# Substitutions in a 70-residue minibinder against a nucleotidyltransferase family protein

The target was a nucleotidyltransferase family protein from an unclassified member of the Lentisphaerota; the sequence used may be only one domain of it.

Target sequence: MPQLNRLTKLSNAIRQMARRHNVAKVYVFGSCARGEENAESDIDILVEPNDQASLFDFMNLQDDLENLLQSKVDLVSKRGLHPYIKDDILKEAIEL

Starting binder sequence: QDREEELVELFRELVDRAEERGYTPETVARALASFDPELFEEIFEAVRNRPERNDFAREVLAEMEYYASQ

Co-folded model of the target and the binder:
Amino acid sequence: MPQLNRLTKLSNAIRQMARRHNVAKVYVFGSCARGEENAESDIDILVEPNDQASLFDFMNLQDDLENLLQSKVDLVSKRGLHPYIKDDILKEAIEL
Amino acid sequence: QDREEELVELFRELVDRAEERGYTPETVARALASFDPELFEEIFEAVRNRPERNDFAREVLAEMEYYASQ
Repeated sequence: MPQLNRLTKLSNAIRQMARRHNVAKVYVFGSCARGEENAESDIDILVEPNDQASLFDFMNLQDDLENLLQSKVDLVSKRGLHPYIKDDILKEAIEL
Repeated sequence: QDREEELVELFRELVDRAEERGYTPETVARALASFDPELFEEIFEAVRNRPERNDFAREVLAEMEYYASQ
């Protein structure tokens, strides 16, 4: 689980980046959370924006995370989770 | 009318930025829908009937249309 360990060690920096972009909570999910990633895997990040967040906050956070992690990041907002997949994602998500 | 033009400009800025970063049209449409479904619908209604010459933007709109129909 090298990416999960790395994300955990960077969790304070990740949370600070998120707070600057009006994001209250950050989770990892998908292959990184399950320990199934390979070198080509995207890092799946779930976020909970606060009421002040804008679309540009979302896009800017994605850019900052990719720069920090040197990996492609797929950012997903909790607001937009479809009910069909929400439970599956939340079951595996690990709060950073 | 001013709101509609603001939404069209927002769409084009978002699409241009996403294309520059190498995102696929599907990823852009899903990110927009995931972030704010109401804004997604407002943008979709504002841009769906306008001609768009940019190929990437047209593909994003097509993905938005698919996603909106679900």

The site on the target combines a greasy patch with polar and charged edges. Helical residues L55, F56, F58 and M59 supply most of the hydrophobic surface, with N60 and D63 nearby. Strand residues P49, D74, L75, V76 and S77 lie alongside, as do the loop residues A53 and S54. A further stretch, R79, G80, L81, H82 and P83, adds a positive charge and a small glycine. The binder is a helical minibinder, and its starting model did not settle on a reliable placement against the target, so early comparisons have little contact detail behind them. Structures and outcomes alike come from a prediction model, not from experiment, and real binding may differ.

Each mutant below was built on the incumbent, the best design at that point, and compared with it.

1. The first mutant carried L10T, in helix 1 of the binder. If you make L10T in this binder, binding to the target is predicted to stay put, so the starting design remained the incumbent. The substitution trades a greasy side chain for a smaller, polar one. In the mutant's model T10 had no lasting contact with the target, which suggests that the position lies outside the interface and has little say in binding.

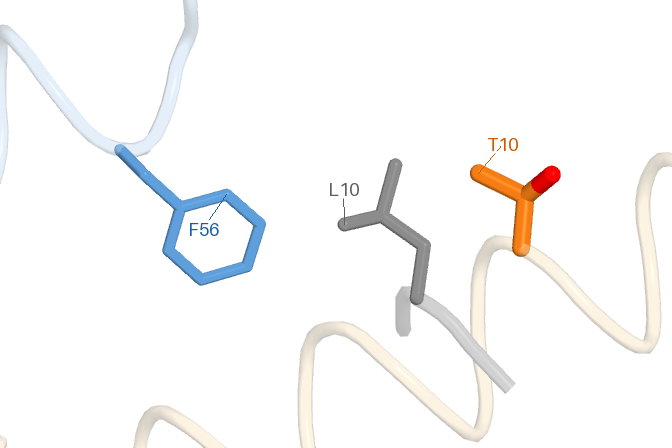
Close-up of L10T, with the old side chain in gray, the new one in orange and target residue F56 in blue. In every panel, a dashed line is a polar contact in that particular model; the text goes by what most predictions agree on, which may be fewer bonds.

2. The same position was then given an aromatic ring, L10F. For the binder in complex with the target, the L10F variant is predicted to be an affinity-neutral change, and the starting design was kept. F10 is larger than leucine but still hydrophobic, and it too found no stable partner on the target. A polar and an aromatic replacement at position 10 thus gave the same modelled result, as would be expected of a residue that the target does not feel.

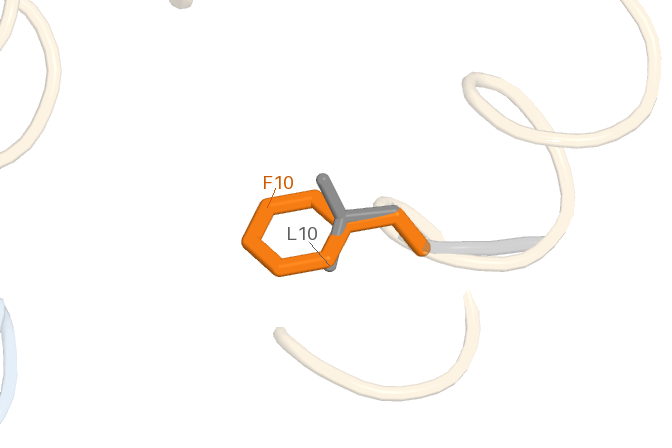
Close-up of L10F, with the old binder laid onto the new pose and no target residue close enough to be drawn.

3. The next mutant combined L10F with F35V, the second substitution lying in helix 2. The double variant's predicted binding to the target underperforms the running best, and neither change was carried forward. No reliable placement was available before or after, so contacts cannot explain the drop. L10F alone had been neutral, which points toward F35V, where a broad aromatic ring gave way to a much smaller side chain, but this pair by itself does not settle the matter.

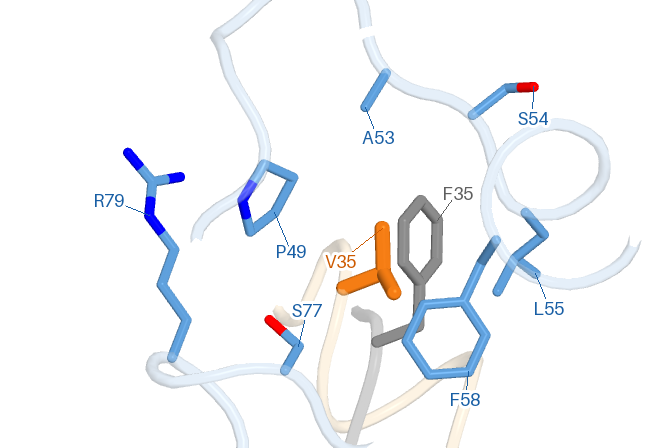
Close-up of F35V, with target residues P49, A53, S54, L55, F58, S77 and R79 drawn.

4. L32E placed a negative charge in helix 2, where the incumbent had leucine. On the matter of L32E, binding is predicted to suffer, and the starting design stayed in place. Neither model offered a dependable set of contacts at this residue. A plausible reading is that a charged side chain is poorly suited to a position that would otherwise offer a greasy surface to a largely hydrophobic site.

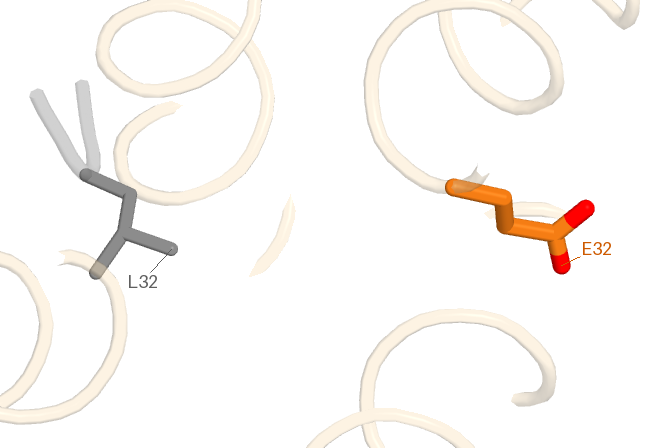
Close-up of L32E, with the old binder laid onto the new pose and no target residue close enough to be drawn.

5. F35V was then made alone. If you make F35V in this binder, binding to the target is predicted to go down, and the incumbent was unchanged. This isolates the substitution from L10F and shows that it is enough to cause a loss in the model. Valine is still hydrophobic, so greasiness alone does not seem to satisfy position 35; the lost size and aromatic surface probably matter, although the uncertain poses show no specific contact being broken.

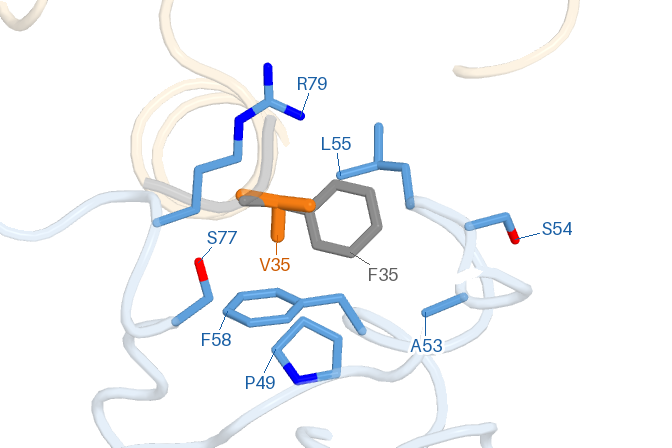
Close-up of F35V as a single substitution, with target residues P49, A53, S54, L55, F58, S77 and R79 drawn.

6. This mutant paired R21W, at the end of helix 1, with Y23R in the loop that follows. For the binder in complex with the target, the R21W and Y23R variant is predicted to be an affinity-neutral change, so the starting design was retained. The pair moves a positive charge from one position to the other and exchanges one aromatic residue for another. With no trustworthy placement on either side, the contacts do not show whether both changes were harmless or whether they offset each other.

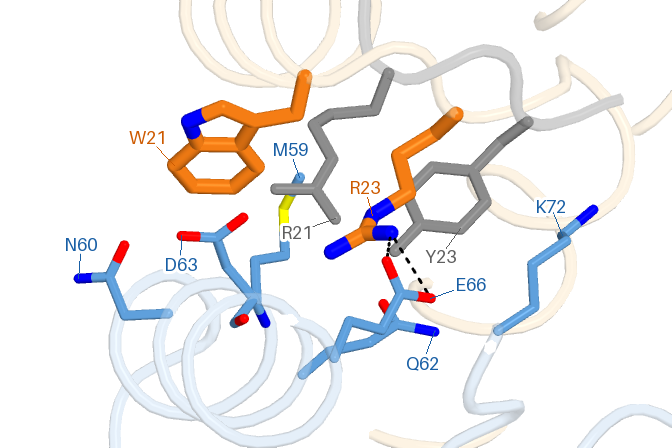
Close-up of Y23R and R21W, with target residues M59, N60, Q62, D63, E66 and K72 drawn.

7. F35D returned to helix 2 with a short, negatively charged side chain in place of the phenylalanine. The F35D variant's predicted binding to the target underperforms the running best, and the substitution was dropped. As with valine, the ring was lost, and here a charge was added as well. The models give no firm contacts to compare, but the result fits a position that calls for a large aromatic side chain.

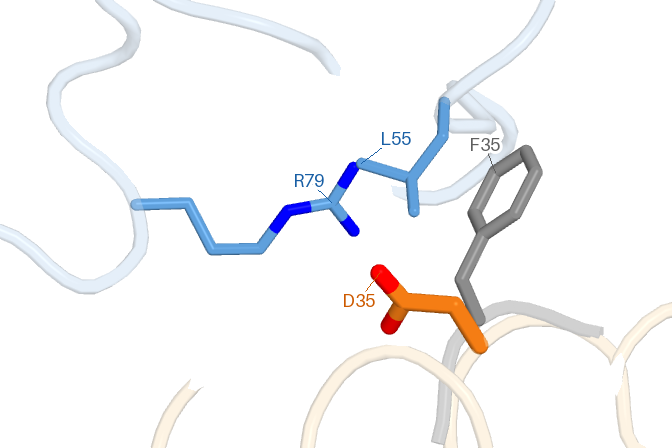
Close-up of F35D, with the old binder laid onto the new pose and target residues L55 and R79 drawn.

8. Two conservative changes in helix 2 came together, L32I and S34T. On the matter of L32I with S34T, binding is predicted to be unaffected, and the starting design carried on. Isoleucine keeps the hydrophobic character of leucine, and threonine keeps the hydroxyl of serine, so the chemistry offered to the target barely changed. That probably accounts for the flat result, though the models supply no reliable contacts to confirm it.

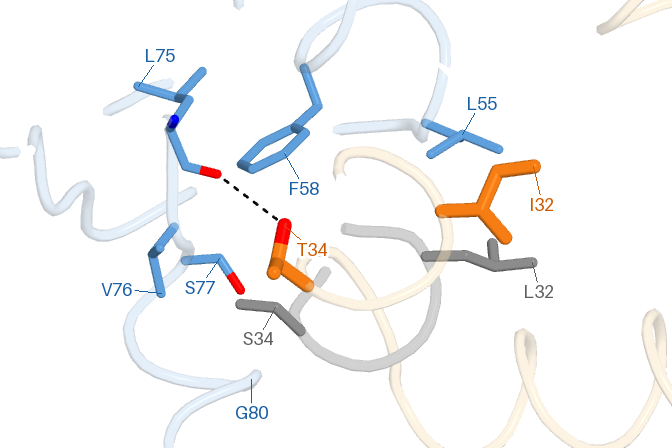
Close-up of S34T and L32I, with target residues L55, F58, L75, V76, S77 and G80 drawn.

9. Y67F removed a hydroxyl group from helix 4, near the far end of the binder. If you make Y67F in this binder, binding to the target is predicted to stay put, and the incumbent was not replaced. F67 made no consistent contact with the target in the mutant's model. A hydroxyl that faces away from the interface would not be expected to influence binding much, and that is the simplest inference here.

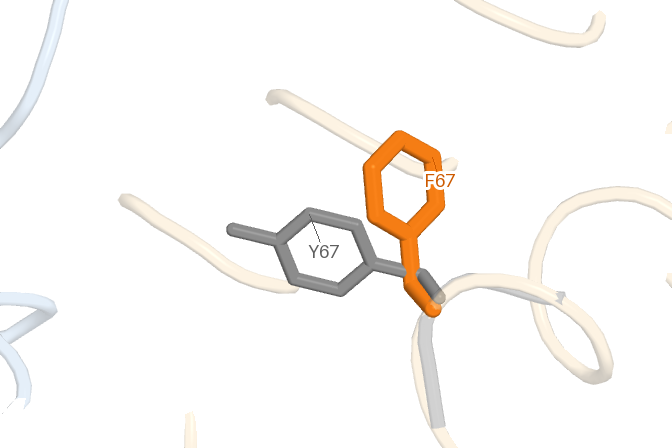
Close-up of Y67F, with the old binder laid onto the new pose and no target residue close enough to be drawn.

10. E9A, in helix 1, swapped a negatively charged side chain for a small neutral one. For the binder in complex with the target, the E9A variant is predicted to be an affinity-neutral change, and the starting design was kept once more. A9 had no stable contact with the target. Like its neighbor at position 10, this residue seems to sit away from the interface, so its charge could be lost without a modelled penalty.

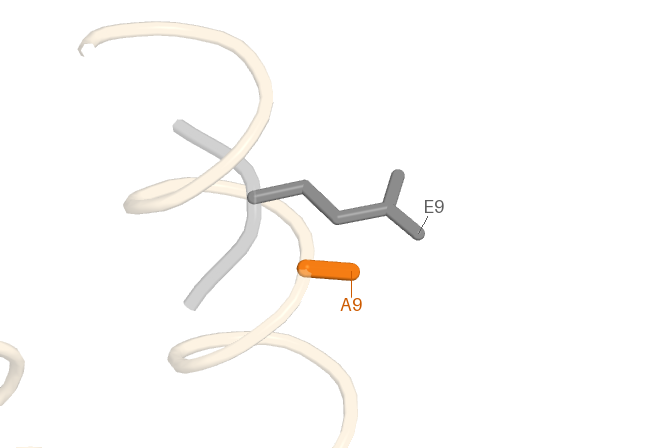
Close-up of E9A, with no target residue close enough to be drawn.

11. R21Q replaced the arginine at the end of helix 1 with a neutral, polar glutamine. The R21Q variant's predicted binding to the target outperforms the running best by a large margin, and it became the new incumbent. In its model Q21 made only light contact with target residues F56 and N60. So slight a touch does not account for so large a gain, and the absence of a reliable starting pose leaves the cause open.

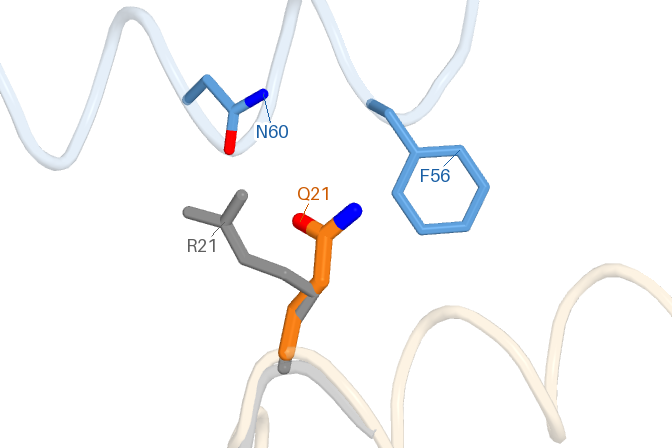
Close-up of R21Q, with the old binder laid onto the new pose and target residues F56 and N60 drawn.

12. D36W, in the loop after helix 2, was made on the R21Q background. On the matter of D36W, binding is predicted to suffer badly, and R21Q remained the incumbent. D36 had formed a salt bridge with the target's R79, whereas W36 only grazed that residue. Elsewhere, A31 gained contact with L55, but S34 lost a backbone-to-backbone hydrogen bond with S77. The likeliest reason is that neutral tryptophan cannot replace the charge pairing with R79.

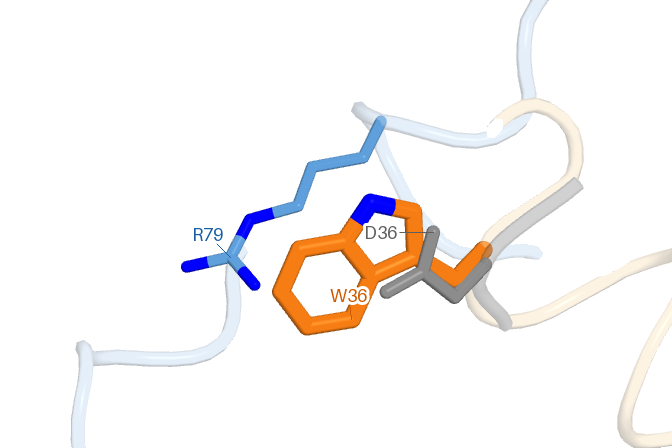
Close-up of D36W, with target residue R79 drawn.

13. P37L, in helix 3, was also made on the R21Q background. If you make P37L in this binder, binding to the target is predicted to go up, and by a large margin; the design with R21Q and P37L became the incumbent. P37 had rested against R79 and G80. L37 instead formed a backbone-to-backbone hydrogen bond with R79 and sat against G80 and H82, while S34 gained contact with V76 and D36 lay against R79. Leucine's backbone can hydrogen bond more freely than proline's, which may have helped.

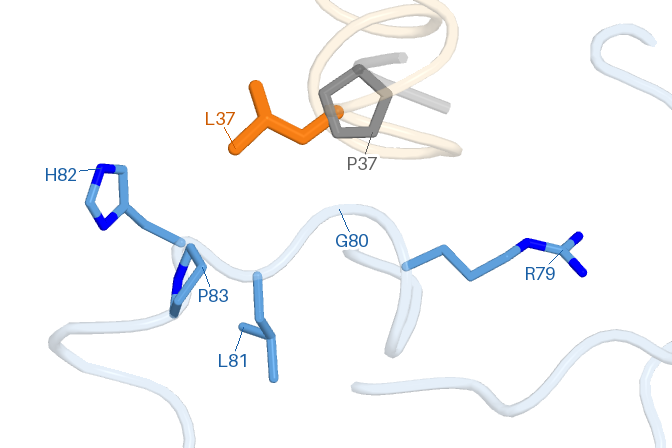
Close-up of P37L, with target residues R79, G80, L81, H82 and P83 drawn.

14. T27M put a longer, greasier side chain in helix 2. For the binder in complex with the target, the T27M variant is predicted to be a strongly affinity-reducing change, and it was not kept. T27 had made only slight contact with M59, and M27 made none that lasted. The larger effect lay elsewhere: the whole binder shifted, and L32 lost L55 while F35 lost P49 and A53. Methionine's extra bulk may not be tolerated here, though the contacts at position 27 do not prove it.

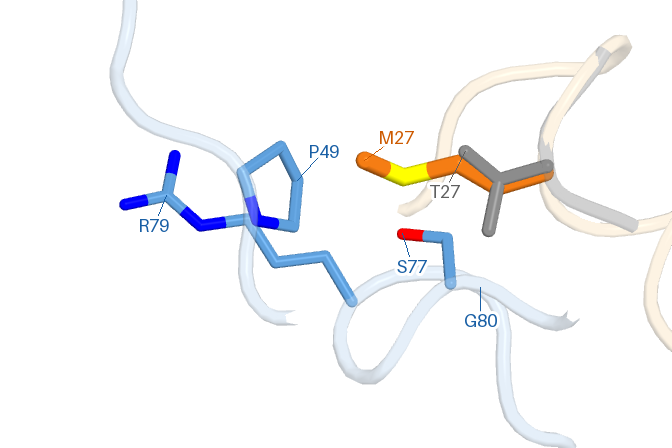
Close-up of T27M, with the old binder laid onto the new pose and target residues P49, S77, R79 and G80 drawn.

15. F35A cut the helix 2 phenylalanine back to a methyl group. The F35A variant's predicted binding to the target falls far below the running best, and the incumbent stood. F35 had been nestled among P49, A53, S54, L55 and F58, with its backbone hydrogen bonded to S77. A35 kept no stable contact, the binder moved, and Y23 lost its hydrogen bond to D63. Alanine is probably too small to fill the space the ring had occupied.

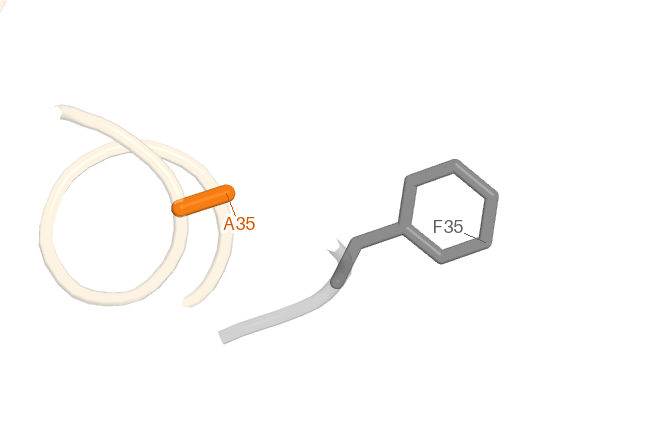
Close-up of F35A, with the old binder laid onto the new pose and no target residue close enough to be drawn.

16. This mutant joined Y23Q, in the loop after helix 1, with L37M in helix 3. On the matter of Y23Q with L37M, binding is predicted to suffer, and neither was carried forward. Y23 had lain against M59 and hydrogen bonded to N60 and D63; Q23 made only faint contact with M59 and D63. M37 kept the backbone bond to R79 and the contacts with G80 and H82, and added P83. The visible losses are thus at position 23, where an aromatic ring went missing, but the pair was not separated.

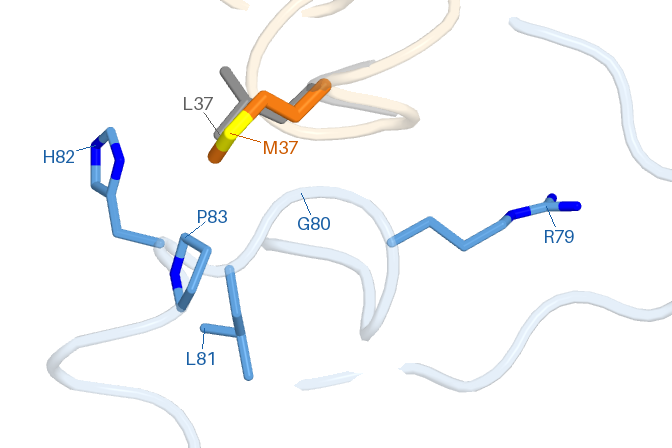
Close-up of L37M, with target residues R79, G80, L81, H82 and P83 drawn.

17. A33K and S34N, neighbors in helix 2, were introduced together. If you make A33K and S34N in this binder, binding to the target is predicted to go up, and both joined R21Q and P37L in the new incumbent. K33 touched G80 as lightly as A33 had. N34 kept the contacts of S34 with F58 and V76 and its backbone pairing with S77, and added a side-chain hydrogen bond to the backbone of L75 and a backbone hydrogen bond to S77. Asparagine's polar amide may explain the gain, but A33K was never tested apart from it.

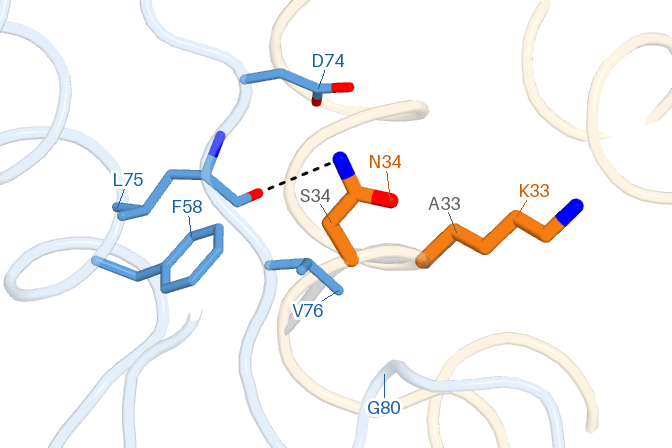
Close-up of S34N and A33K, with target residues F58, D74, L75, V76 and G80 drawn.

18. R17E in helix 1 was paired with R30K in helix 2. For the binder in complex with the target, the R17E and R30K variant is predicted to be an affinity-neutral change, so the incumbent stayed. E17 rested against F56 just as R17 had, despite the reversed charge. K30 came into slight contact with D74, where R30 had no stable partner. Opposite charges could favor that approach, but it brought no visible benefit in the prediction.

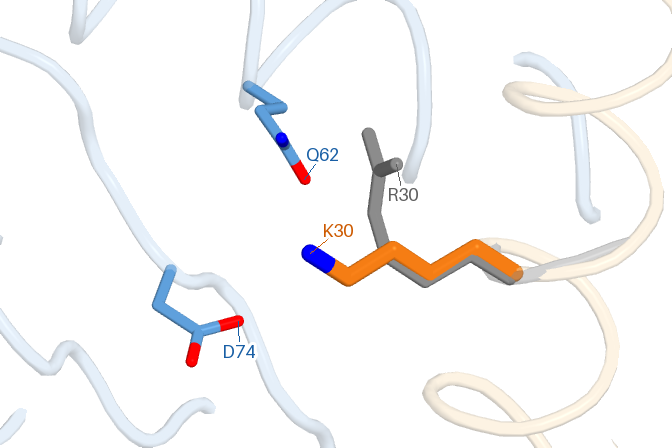
Close-up of R30K, with target residues Q62 and D74 drawn.

19. A31G removed the methyl side chain from a helix 2 residue at the interface. The A31G variant's predicted binding to the target parallels the running best, and A31 was retained. A31 had sat against F58 and M59, while G31 had only faint contact with L55 and F58. Alanine's side chain is so small that it probably contributes little here, even though it faces the hydrophobic patch.

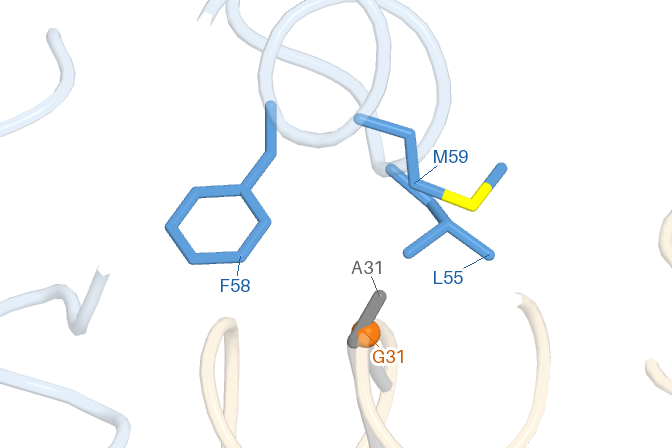
Close-up of A31G, with target residues L55, F58 and M59 drawn.

The overall best design was therefore the one carrying R21Q, P37L, A33K and S34N, and it was predicted to bind far better than the starting binder.

Final binder sequence: QDREEELVELFRELVDRAEEQGYTPETVARALKNFDLELFEEIFEAVRNRPERNDFAREVLAEMEYYASQ

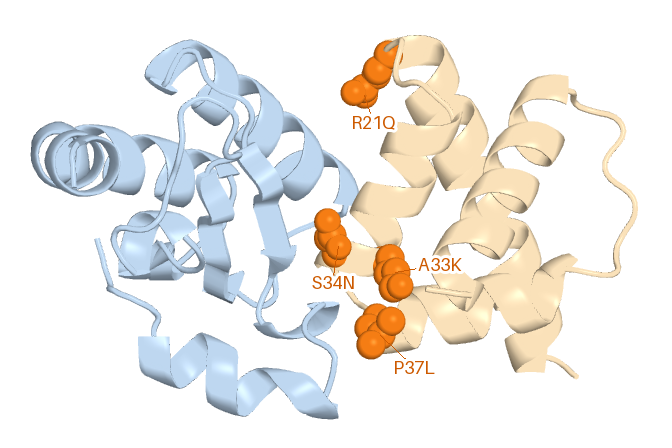
The whole final complex, with the target in pale blue, the binder in pale orange and the side chains that differ from the start shown as orange spheres.

Taken together, the predictions favor a binder that fills the target's greasy patch and anchors itself along the neighboring strand and the R79 to H82 stretch. Position 35 carries the clearest demand: it wants phenylalanine, set among P49, A53, S54, L55 and F58, and valine, aspartate and alanine were all predicted to be worse. Position 32, which meets L55, should stay hydrophobic; glutamate was unfavorable, while isoleucine was tolerated alongside S34T. L14 and A18 in helix 1 also cover this patch, against F56, though neither was varied.

Around that core, the predictions favor polar groups with a definite partner. Asparagine at position 34 bonds with L75 and S77, though its benefit was seen only together with A33K. An acid at position 36 suits R79, and tryptophan there was strongly unfavorable. Leucine at position 37 was much better than proline and pairs with the backbone of R79; methionine kept those contacts but was tried only alongside Y23Q. Tyrosine at position 23 reaches M59, N60 and D63, and seems worth keeping, although both of its replacements came with a second change and only one of those pairs was worse.

Two helix positions call for restraint. Threonine at 27 should not be enlarged to methionine, and glutamine at 21 was far better than arginine for reasons the contacts leave unclear. Positions 9, 10 and 67 appear free to vary within the changes tried, and position 31 accepted glycine. The things to avoid are shrinking or charging position 35, charging position 32, and giving up the acid that faces R79.